Biochemist: The target is the Panacea domain-containing protein from Megamonas funiformis, and the binder is an antibody Fv, numbered sequentially along each chain.
Target sequence: MKYSALDIVHYIITYSCEMNMRITNLRLQKLLYFIQQEYLKDYGKPLFFDDICAWKYGPVVPNVYYIYSGYGGLPILNKYESNLPNEIKKIY
Starting antibody, heavy and light chains: VH: EVQLVESGGGLVQPGGSLRLSCAASGFTLSNAILHWVRQAPGKGLEWVAYIMVDADYTSYADSVKGRFTISADTSKNTAYLQMNSLRAEDTAVYYCARLEYTPTPTGVAYLQYWGQGTLVTVSS VL: DIQMTQSPSSLSASVGDRVTITCRASQSIYNYLAWYQQKPGKAPKLLIYSASTLQSGVPSRFSGSRSGTDFTLTISSLQPEDFATYYCQQIYNSVPLTFGQGTKVEIK

Predicted structure:
Amino acid sequence: MKYSALDIVHYIITYSCEMNMRITNLRLQKLLYFIQQEYLKDYGKPLFFDDICAWKYGPVVPNVYYIYSGYGGLPILNKYESNLPNEIKKIY
Amino acid sequence: EVQLVESGGGLVQPGGSLRLSCAASGFTLSNAILHWVRQAPGKGLEWVAYIMVDADYTSYADSVKGRFTISADTSKNTAYLQMNSLRAEDTAVYYCARLEYTPTPTGVAYLQYWGQGTLVTVSS
Amino acid sequence: DIQMTQSPSSLSASVGDRVTITCRASQSIYNYLAWYQQKPGKAPKLLIYSASTLQSGVPSRFSGSRSGTDFTLTISSLQPEDFATYYCQQIYNSVPLTFGQGTKVEIK
Repeated sequence: MKYSALDIVHYIITYSCEMNMRITNLRLQKLLYFIQQEYLKDYGKPLFFDDICAWKYGPVVPNVYYIYSGYGGLPILNKYESNLPNEIKKIY
Repeated sequence: EVQLVESGGGLVQPGGSLRLSCAASGFTLSNAILHWVRQAPGKGLEWVAYIMVDADYTSYADSVKGRFTISADTSKNTAYLQMNSLRAEDTAVYYCARLEYTPTPTGVAYLQYWGQGTLVTVSS
Repeated sequence: DIQMTQSPSSLSASVGDRVTITCRASQSIYNYLAWYQQKPGKAPKLLIYSASTLQSGVPSRFSGSRSGTDFTLTISSLQPEDFATYYCQQIYNSVPLTFGQGTKVEIK
């Protein structure tokens, strides 16, 4: 099963909001990079199919950055329905 | 008041080049995500390219990759589409449009502001 | 790439009719969908974002809904000024962004 980075993001943001944790667009990008690298290390294949690009401020998934660009540096405040399998959720 | 005004369209031969301009007013281009969307005569809308100006990040449709270059000059508050190696199928009205973040917590981005378009005709 | 299949390609209706236009995504796009209206010789105008939220200044006769990957634009009582072409756009994947092929609404 292949996931988009947005599928992973929906889970991350929902969890962060439920746990009263602040997450900004750029912090989200760092988490996506970490999760993808850990998944590659553990399973030998990517968790999500989106490319991670090297920007001057760190690794970025452009589509995710695009979607949340309106927040600027402010915390993202959303709740989404998440349907990720439990084994994927344990990485976060 | 947000405005986008395209210019630079015209008649050009296949293989030729043309540079389109999108002059922005009422907002600072450096903080914007700006798109070019084209529409061939009698046809639907086709996304061409966007630039996230603050990130200096660009993305292109497969049909124009390697031929078109989107750029911005923040000192002039103007974006550009450099079109090279033009083909007959590039004939279209070219719109520039600005992405707007919705005020809702969904964070869904959409094209709120559009220019009136500039016509590019590629014909021998 | 995400394909957006719009139907019908065109329709004719009378003033006062209820008009329904559908757009189907080739995969889940959640509610990342916008509807635009375009009149001849004019730029597109945003009607609906997030699948169902009406843009400011858009008449309440317009509405949008989602059922899975099927999205619907409804005009509850067609007016003469609603003669236009309507496009859906997915915003789930920005590389590339994709539009539906459009639905032309003609008033009898």
Everything we discuss, structures and outcomes alike, is computed by a structural model: plausible, but not tested by experiment. Take first the variant with heavy-chain Tyr50His + Asp54Ser + Pro105Gly, in CDR-H2 and CDR-H3, and light-chain Tyr32Glu in CDR-L1. How does it compare with the starting design, our first baseline?

Structural biologist: It is predicted to bind far worse, so the baseline stays. In the baseline, light-chain Tyr32 packs against the target's Leu6, His10 and Ile67 and hydrogen-bonds to His10, while heavy-chain Tyr50 packs on Tyr66. The variant has no reliable predicted placement, so its contacts can't be read. A charged Glu probably suits the greasy Leu6 and Ile67 poorly, though four mutations share the result.

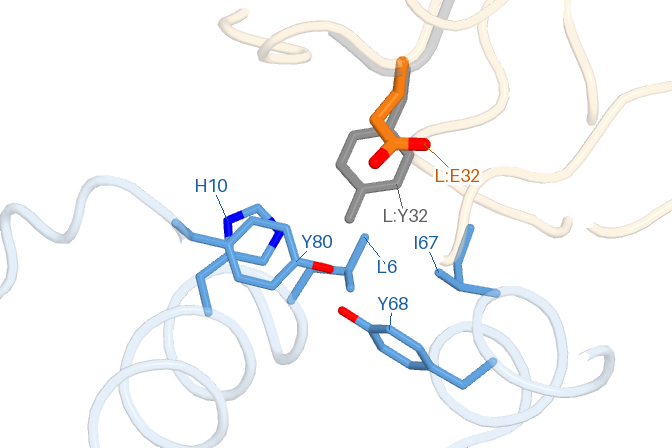
Light-chain Tyr32Glu laid onto the earlier design's pose, with the old side chain gray, the new one orange, and the target's Leu6, His10, Ile67, Tyr68 and Tyr80 blue. Here and below, any dashes link polar atoms that lie close in one sampled model; only those that persist from model to model count as bonds in the text.

Biochemist: Next, two light-chain mutations in CDR-L3: Ile91His + Val95Ala.

Structural biologist: This variant outperforms the baseline in silico, and both mutations are carried forward. The contacts don't show why. Ile91 lightly touches the target's Tyr66 and Ile67; His91 keeps only the light touch on Ile67. Position 95 has no lasting contact with the target before or after. Nor can we say which mutation matters.

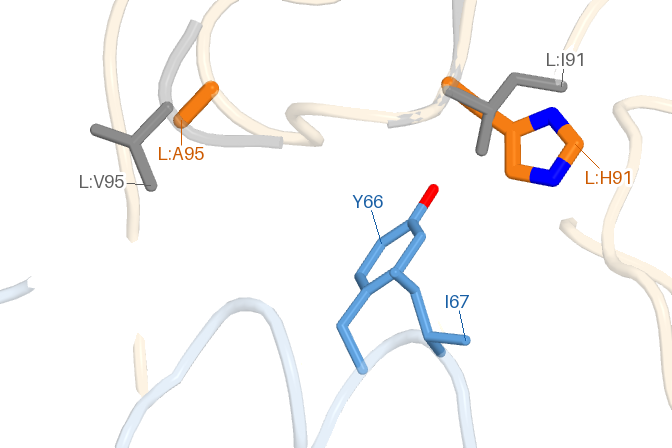
Light-chain Ile91His and Val95Ala, with the target's Tyr66 and Ile67.

Biochemist: Staying in CDR-L3, what does light-chain Asn93Asp + Leu97Ser do?

Structural biologist: Predicted affinity is essentially unchanged, so neither mutation is adopted. Residue 93 grazes the target's Asn63 as either Asn or Asp, and Leu97 gives up only a faint touch on Tyr66 when it becomes Ser. On the heavy chain, Pro105 gains packing and a backbone hydrogen bond with Lys79, and the Gly107 backbone gains one to Asn78, yet the ranking doesn't move. Both mutated positions look peripheral.

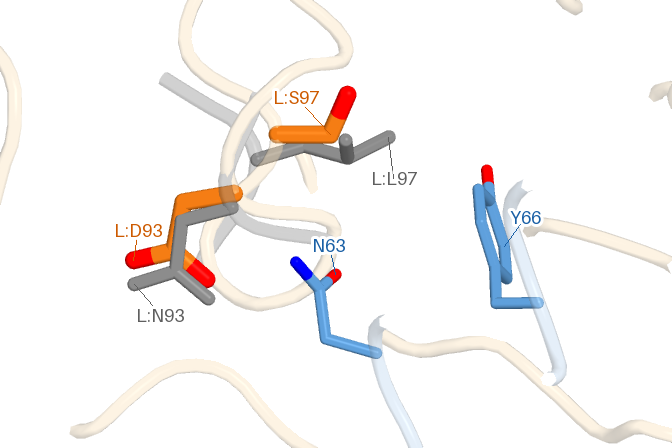
Light-chain Asn93Asp and Leu97Ser, with the target's Asn63 and Tyr66.

Biochemist: Now heavy-chain Tyr101Phe + Thr106Asn in CDR-H3, together with light-chain His91Val + Pro96Ser in CDR-L3.

Structural biologist: It ranks worse, and the baseline is kept. The side chain of Tyr101 hydrogen-bonds to the backbone of the target's Tyr66 and packs on Ser69 and Gly70; Phe101 retains only the Gly70 packing. Phe has no hydroxyl, which plausibly explains the lost bond. The backbone of residue 106 also lets go of Tyr71, although the backbones of Thr104 and Pro105 pick up bonds to Tyr71 and Asn78. Val91 still just brushes Ile67, and residue 96 touches nothing in either version.

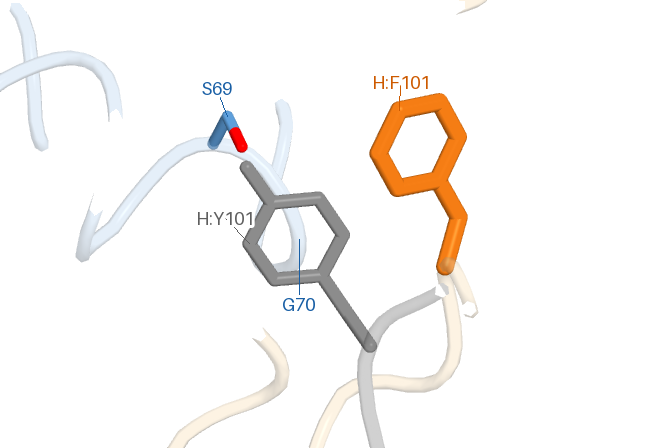
Heavy-chain Tyr101Phe, with the old binder laid onto the new pose and the target's Ser69 and Gly70 shown.

Biochemist: What about heavy-chain Leu29Phe in CDR-H1, Met52Arg in CDR-H2 and Tyr101Val in CDR-H3, plus light-chain Ser94Pro in CDR-L3?

Structural biologist: That is expected to be a far weaker binder, and nothing carries over. In the baseline, Met52 packs on the target's Trp55, Tyr65 and Tyr66, while light-chain Ser94 packs on Tyr66 and hydrogen-bonds to Asn63 through both backbone and side chain. Leu29 makes no lasting contact. The model can't place the variant with confidence. Putting a positive charge where Met sits among aromatic rings may be costly, but the mutations can't be separated.

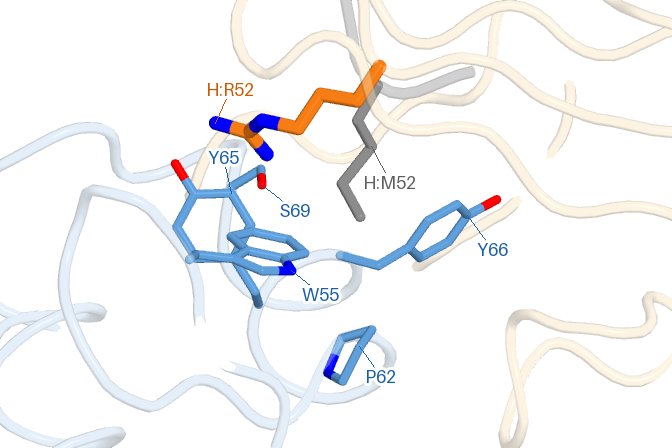
Heavy-chain Met52Arg laid onto the earlier design's pose, with the target's Trp55, Pro62, Tyr65, Tyr66 and Ser69.

Biochemist: Consider heavy-chain Tyr57Leu in CDR-H2 and Gly107Tyr in CDR-H3, with light-chain Asn93Lys + Ser94Tyr in CDR-L3.

Structural biologist: Predicted affinity falls sharply, and the baseline stands. Before the change, Tyr57 packs on the target's Trp55 and Pro62, Ser94 holds Asn63 and Tyr66, and Gly107 and Asn93 make only slight contacts. Afterwards there is no trustworthy pose to compare. Tyr is much larger than Ser, so crowding at position 94 is one possible reason among four mutations.

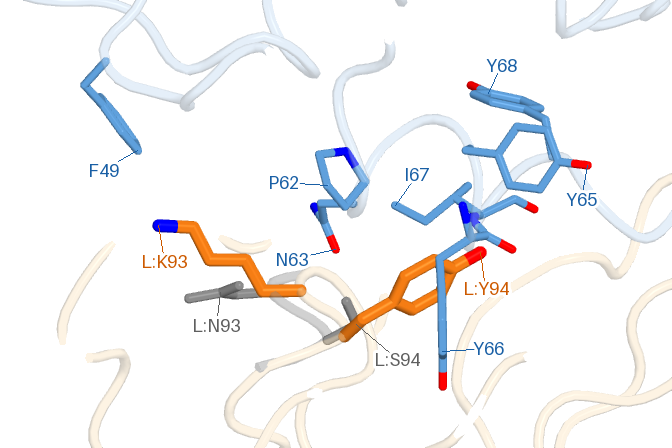
Light-chain Ser94Tyr and Asn93Lys laid onto the earlier design's pose, with the target's Phe49, Pro62, Asn63, Tyr65, Tyr66, Ile67 and Tyr68.

Biochemist: And heavy-chain Ala55Val in CDR-H2 paired with light-chain Tyr92Leu in CDR-L3?

Structural biologist: This pair underperforms badly in silico and is dropped. Ala55 packs on the target's Trp55. Tyr92 packs on Leu6 and hydrogen-bonds to Ser4, while its backbone bonds to Asn63. No dependable pose emerges for the variant. Leu could still offer a greasy surface but cannot hydrogen-bond through its side chain, which may matter here; the contribution of Ala55Val remains unknown.

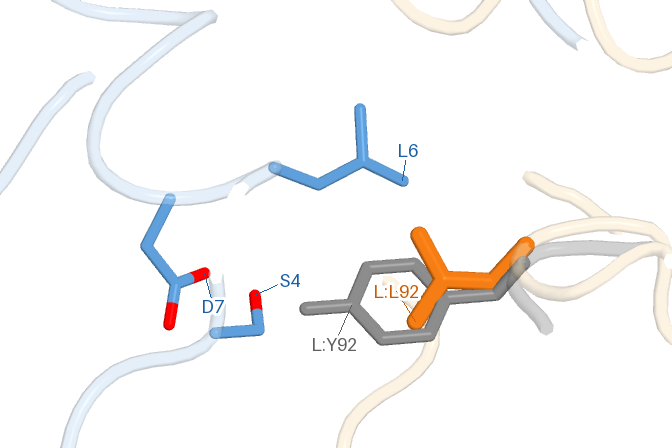
Light-chain Tyr92Leu laid onto the earlier design's pose, with the target's Ser4, Leu6 and Asp7.

Biochemist: Then heavy-chain Tyr50Asn in CDR-H2 with light-chain Tyr92Phe in CDR-L3.

Structural biologist: Far worse again by prediction, so the baseline is unchanged. Tyr92 has the contacts just described, and Tyr50 packs on the target's Tyr66. The variant's position on the target is too uncertain to interpret. Phe keeps the ring of Tyr92 and loses only the hydroxyl, so the bond to Ser4 may be important, but the loss of an aromatic ring at position 50 could equally be responsible.

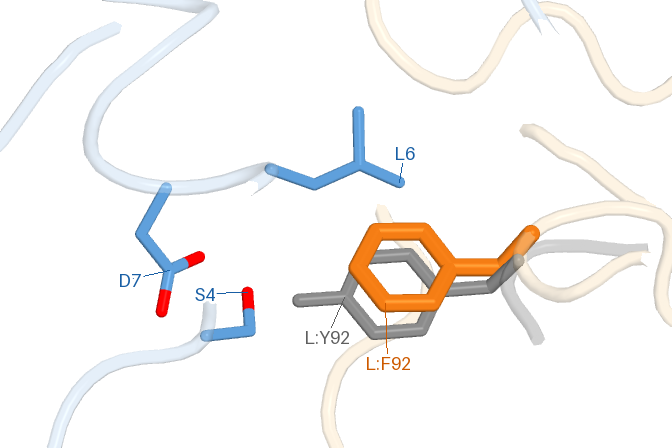
Light-chain Tyr92Phe laid onto the earlier design's pose, with the target's Ser4, Leu6 and Asp7.

Biochemist: How does heavy-chain Asp54Glu + Leu99Trp + Tyr101Phe, with light-chain Tyr92Asn, fare?

Structural biologist: It ranks far worse, and none of the four is kept. Here the pose is readable, and the binder has shifted. Asn92 merely grazes the target's Leu6, His10 and Tyr80, having lost the bonds to Ser4 and Asn63. Light-chain Tyr30 and Tyr32 lose their hydrogen bonds to Asp7 and His10. On the heavy chain, Glu54 loses Asp54's bonds to Lys56 and Tyr57, and Phe101 loses the one to the Tyr66 backbone. Trp99 gains a hydrogen bond to Tyr66, but that evidently doesn't compensate. Asn is polar yet smaller than Tyr and has no ring, so it probably fills the site by Leu6 poorly.

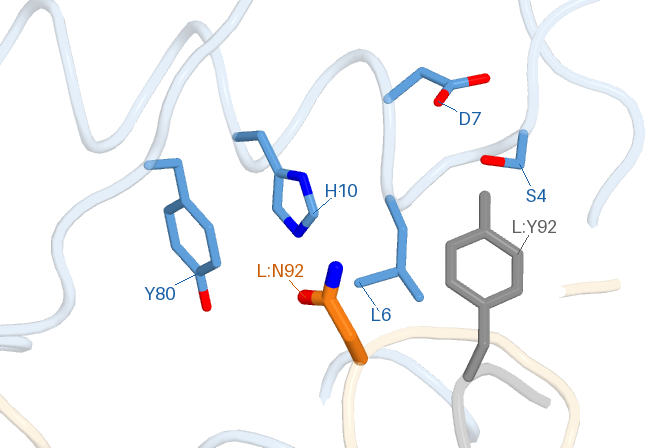
Light-chain Tyr92Asn, with the target's Ser4, Leu6, Asp7, His10 and Tyr80.

Biochemist: Next is heavy-chain Met52Phe + Gly107Val, in CDR-H2 and CDR-H3.

Structural biologist: It is predicted to bind far worse, leaving the baseline in place. Phe52 still packs on the target's Trp55 and Tyr65 but no longer on Tyr66. Val107 keeps a faint touch on Ile67 and loses one on Tyr71. The backbones of Thr104 and Pro105 even gain bonds to Tyr71 and Asn78. The lost Tyr66 packing may contribute, but these modest changes don't account for so large a drop.

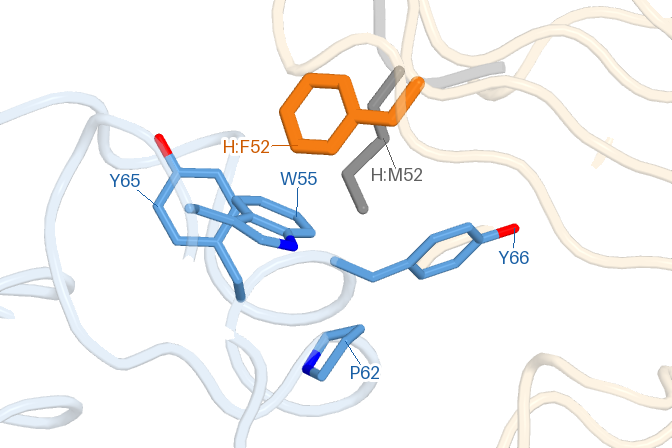
Heavy-chain Met52Phe, with the target's Trp55, Pro62, Tyr65 and Tyr66.

Biochemist: Two light-chain mutations in CDR-L3 now: Tyr92Asp + Ser94Asn.

Structural biologist: Predicted affinity drops a long way, and both are set aside. The two residues together hold the target's Ser4, Leu6, Asn63 and Tyr66 in the baseline, whereas the variant yields no pose worth reading. A negatively charged Asp is a poor match for greasy Leu6, which could be part of the cause. Asn at 94 is still polar but bulkier than Ser, and its share can't be isolated.

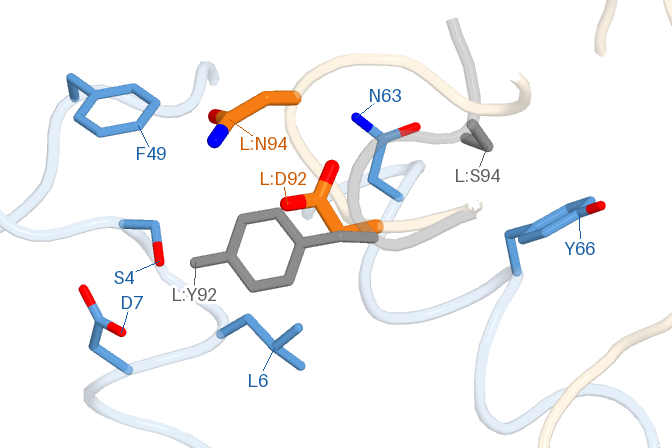
Light-chain Tyr92Asp and Ser94Asn, with the target's Ser4, Leu6, Asp7, Phe49, Asn63 and Tyr66.

Biochemist: Turning to CDR-H3, what of heavy-chain Tyr101Val + Thr102Pro?

Structural biologist: This one is expected to be a stronger binder, and both mutations join the baseline. Val101 gives up Tyr101's hydrogen bond to the Tyr66 backbone and its packing on Ser69, keeping only Gly70. Residue 102 has no lasting contact in either form. Elsewhere in the loop, the Thr104 backbone gains bonds to the target's Tyr71 and Asn78, and the Pro105 backbone gains one with Lys79. Those new bonds may outweigh the lost one.

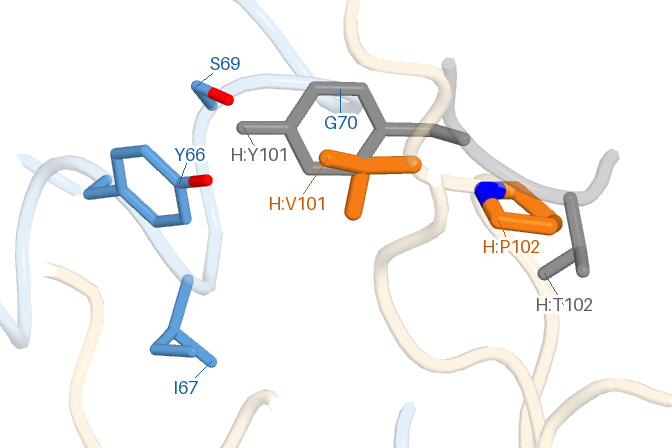
Heavy-chain Tyr101Val and Thr102Pro, with the target's Tyr66, Ile67, Ser69 and Gly70.

Biochemist: And four more in the same loop: heavy-chain Leu99Met + Val101His + Val108Gly + Ala109Pro?

Structural biologist: The variant ranks better, and all four carry forward. His101 hydrogen-bonds to Ser69 and to the backbones of the target's Tyr66, Ile67 and Gly70, and packs on Ser69, Gly70 and Tyr71; Val101 reached only Gly70. Pro109 turns a slight touch on Tyr66 into packing on Tyr66 and Ile67. Met99 packs on Tyr66 as Leu99 did, and residue 108 stays out of contact. Some backbone bonds from Thr104 and Pro105 are lost, while Pro102 gains one to Tyr71. A polar side chain at 101 is a likely contributor, though the credit is shared.

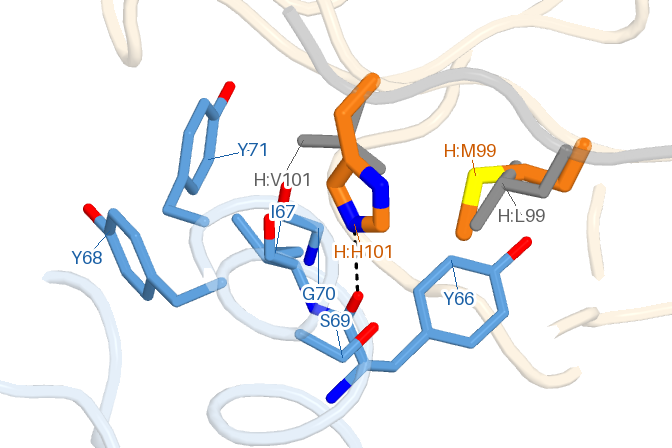
Heavy-chain Val101His and Leu99Met, with the target's Tyr66, Ile67, Tyr68, Ser69, Gly70 and Tyr71.

Biochemist: What happens with heavy-chain Pro102Leu in CDR-H3 and light-chain Ser94Tyr in CDR-L3?

Structural biologist: It underperforms the new baseline by a wide margin in silico, so neither is retained. Pro102 has its backbone bond to the target's Tyr71, and Ser94 has its bonds to Asn63 and packing on Tyr66. The variant can't be positioned with confidence. Tyr's bulk at 94 is again a possible cause, but Pro102Leu could also be to blame.

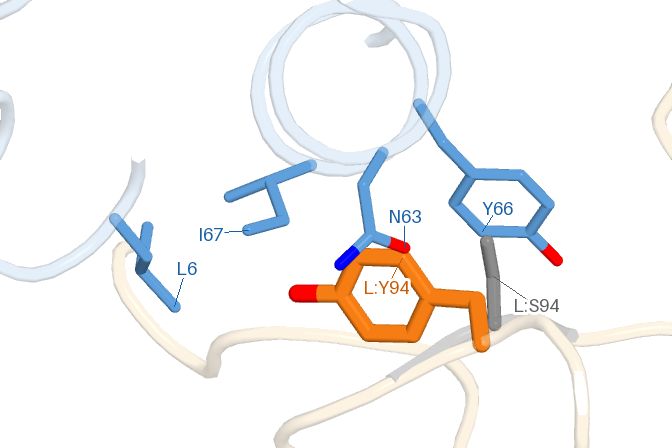
Light-chain Ser94Tyr, with the target's Leu6, Asn63, Tyr66 and Ile67.

Biochemist: And heavy-chain Tyr50Thr + Met52Ala, both in CDR-H2?

Structural biologist: Predicted affinity falls steeply, and the baseline remains. Thr50 and Ala52 make no lasting contact, so the packing on the target's Trp55, Tyr65 and Tyr66 from these positions is gone. The pose shifts, His35 loses its hydrogen bond and packing on Tyr66, and His101 loses its bond to Ser69. The smaller side chains probably leave too little surface against those rings.

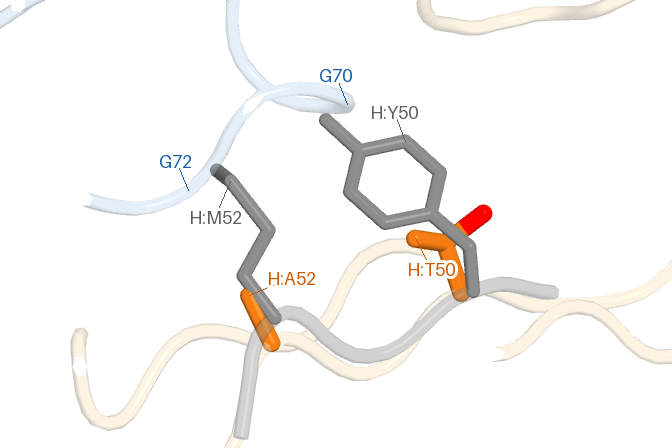
Heavy-chain Met52Ala and Tyr50Thr, with the old binder laid onto the new pose and the target's Gly70 and Gly72 shown.

Biochemist: Which design comes out on top?

Structural biologist: The baseline with heavy-chain Leu99Met, Tyr101His, Thr102Pro, Val108Gly and Ala109Pro, and light-chain Ile91His and Val95Ala. It is predicted to bind far better than the starting antibody.
Final antibody, heavy and light chains: VH: EVQLVESGGGLVQPGGSLRLSCAASGFTLSNAILHWVRQAPGKGLEWVAYIMVDADYTSYADSVKGRFTISADTSKNTAYLQMNSLRAEDTAVYYCARMEHPPTPTGGPYLQYWGQGTLVTVSS VL: DIQMTQSPSSLSASVGDRVTITCRASQSIYNYLAWYQQKPGKAPKLLIYSASTLQSGVPSRFSGSRSGTDFTLTISSLQPEDFATYYCQQHYNSAPLTFGQGTKVEIK

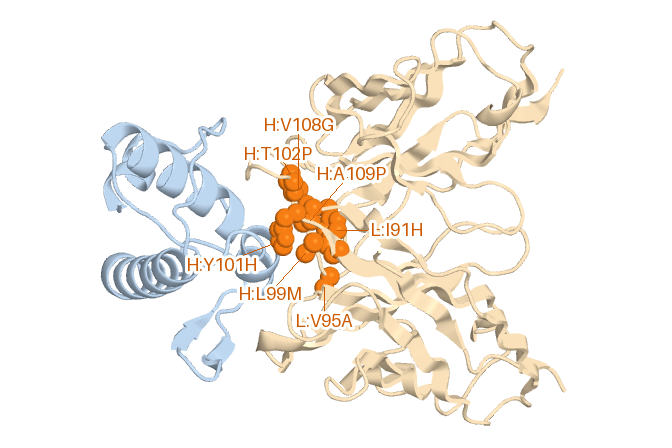
The whole final complex, with the target pale blue, the binder pale orange, and the side chains that differ from the start as orange spheres.

Biochemist: So what does this target want from a binder?

Structural biologist: The predictions favor a surface built around the target's Tyr66. On the heavy chain, keep Tyr50 aromatic and Met52 greasy and flexible: His, Asn or Thr at 50, and Arg, Phe or Ala at 52, all appear in variants that rank far worse. Ile33 and His35 also meet Tyr66 but were never varied. Position 101 is more tolerant: Val appears in both a better and a far worse variant, and His, with its hydrogen bonds, is in the final design.

On the light chain, keep Tyr92, which offers both a ring and a hydroxyl; Leu, Phe, Asn and Asp all coincide with large losses. Keep Ser94 small and polar, since Pro, Tyr and Asn do no better. Tyr32 suits the mix of His10 and greasy neighbors, and Glu there is best avoided. Because every variant combines mutations, these are well-supported suspicions rather than isolated effects.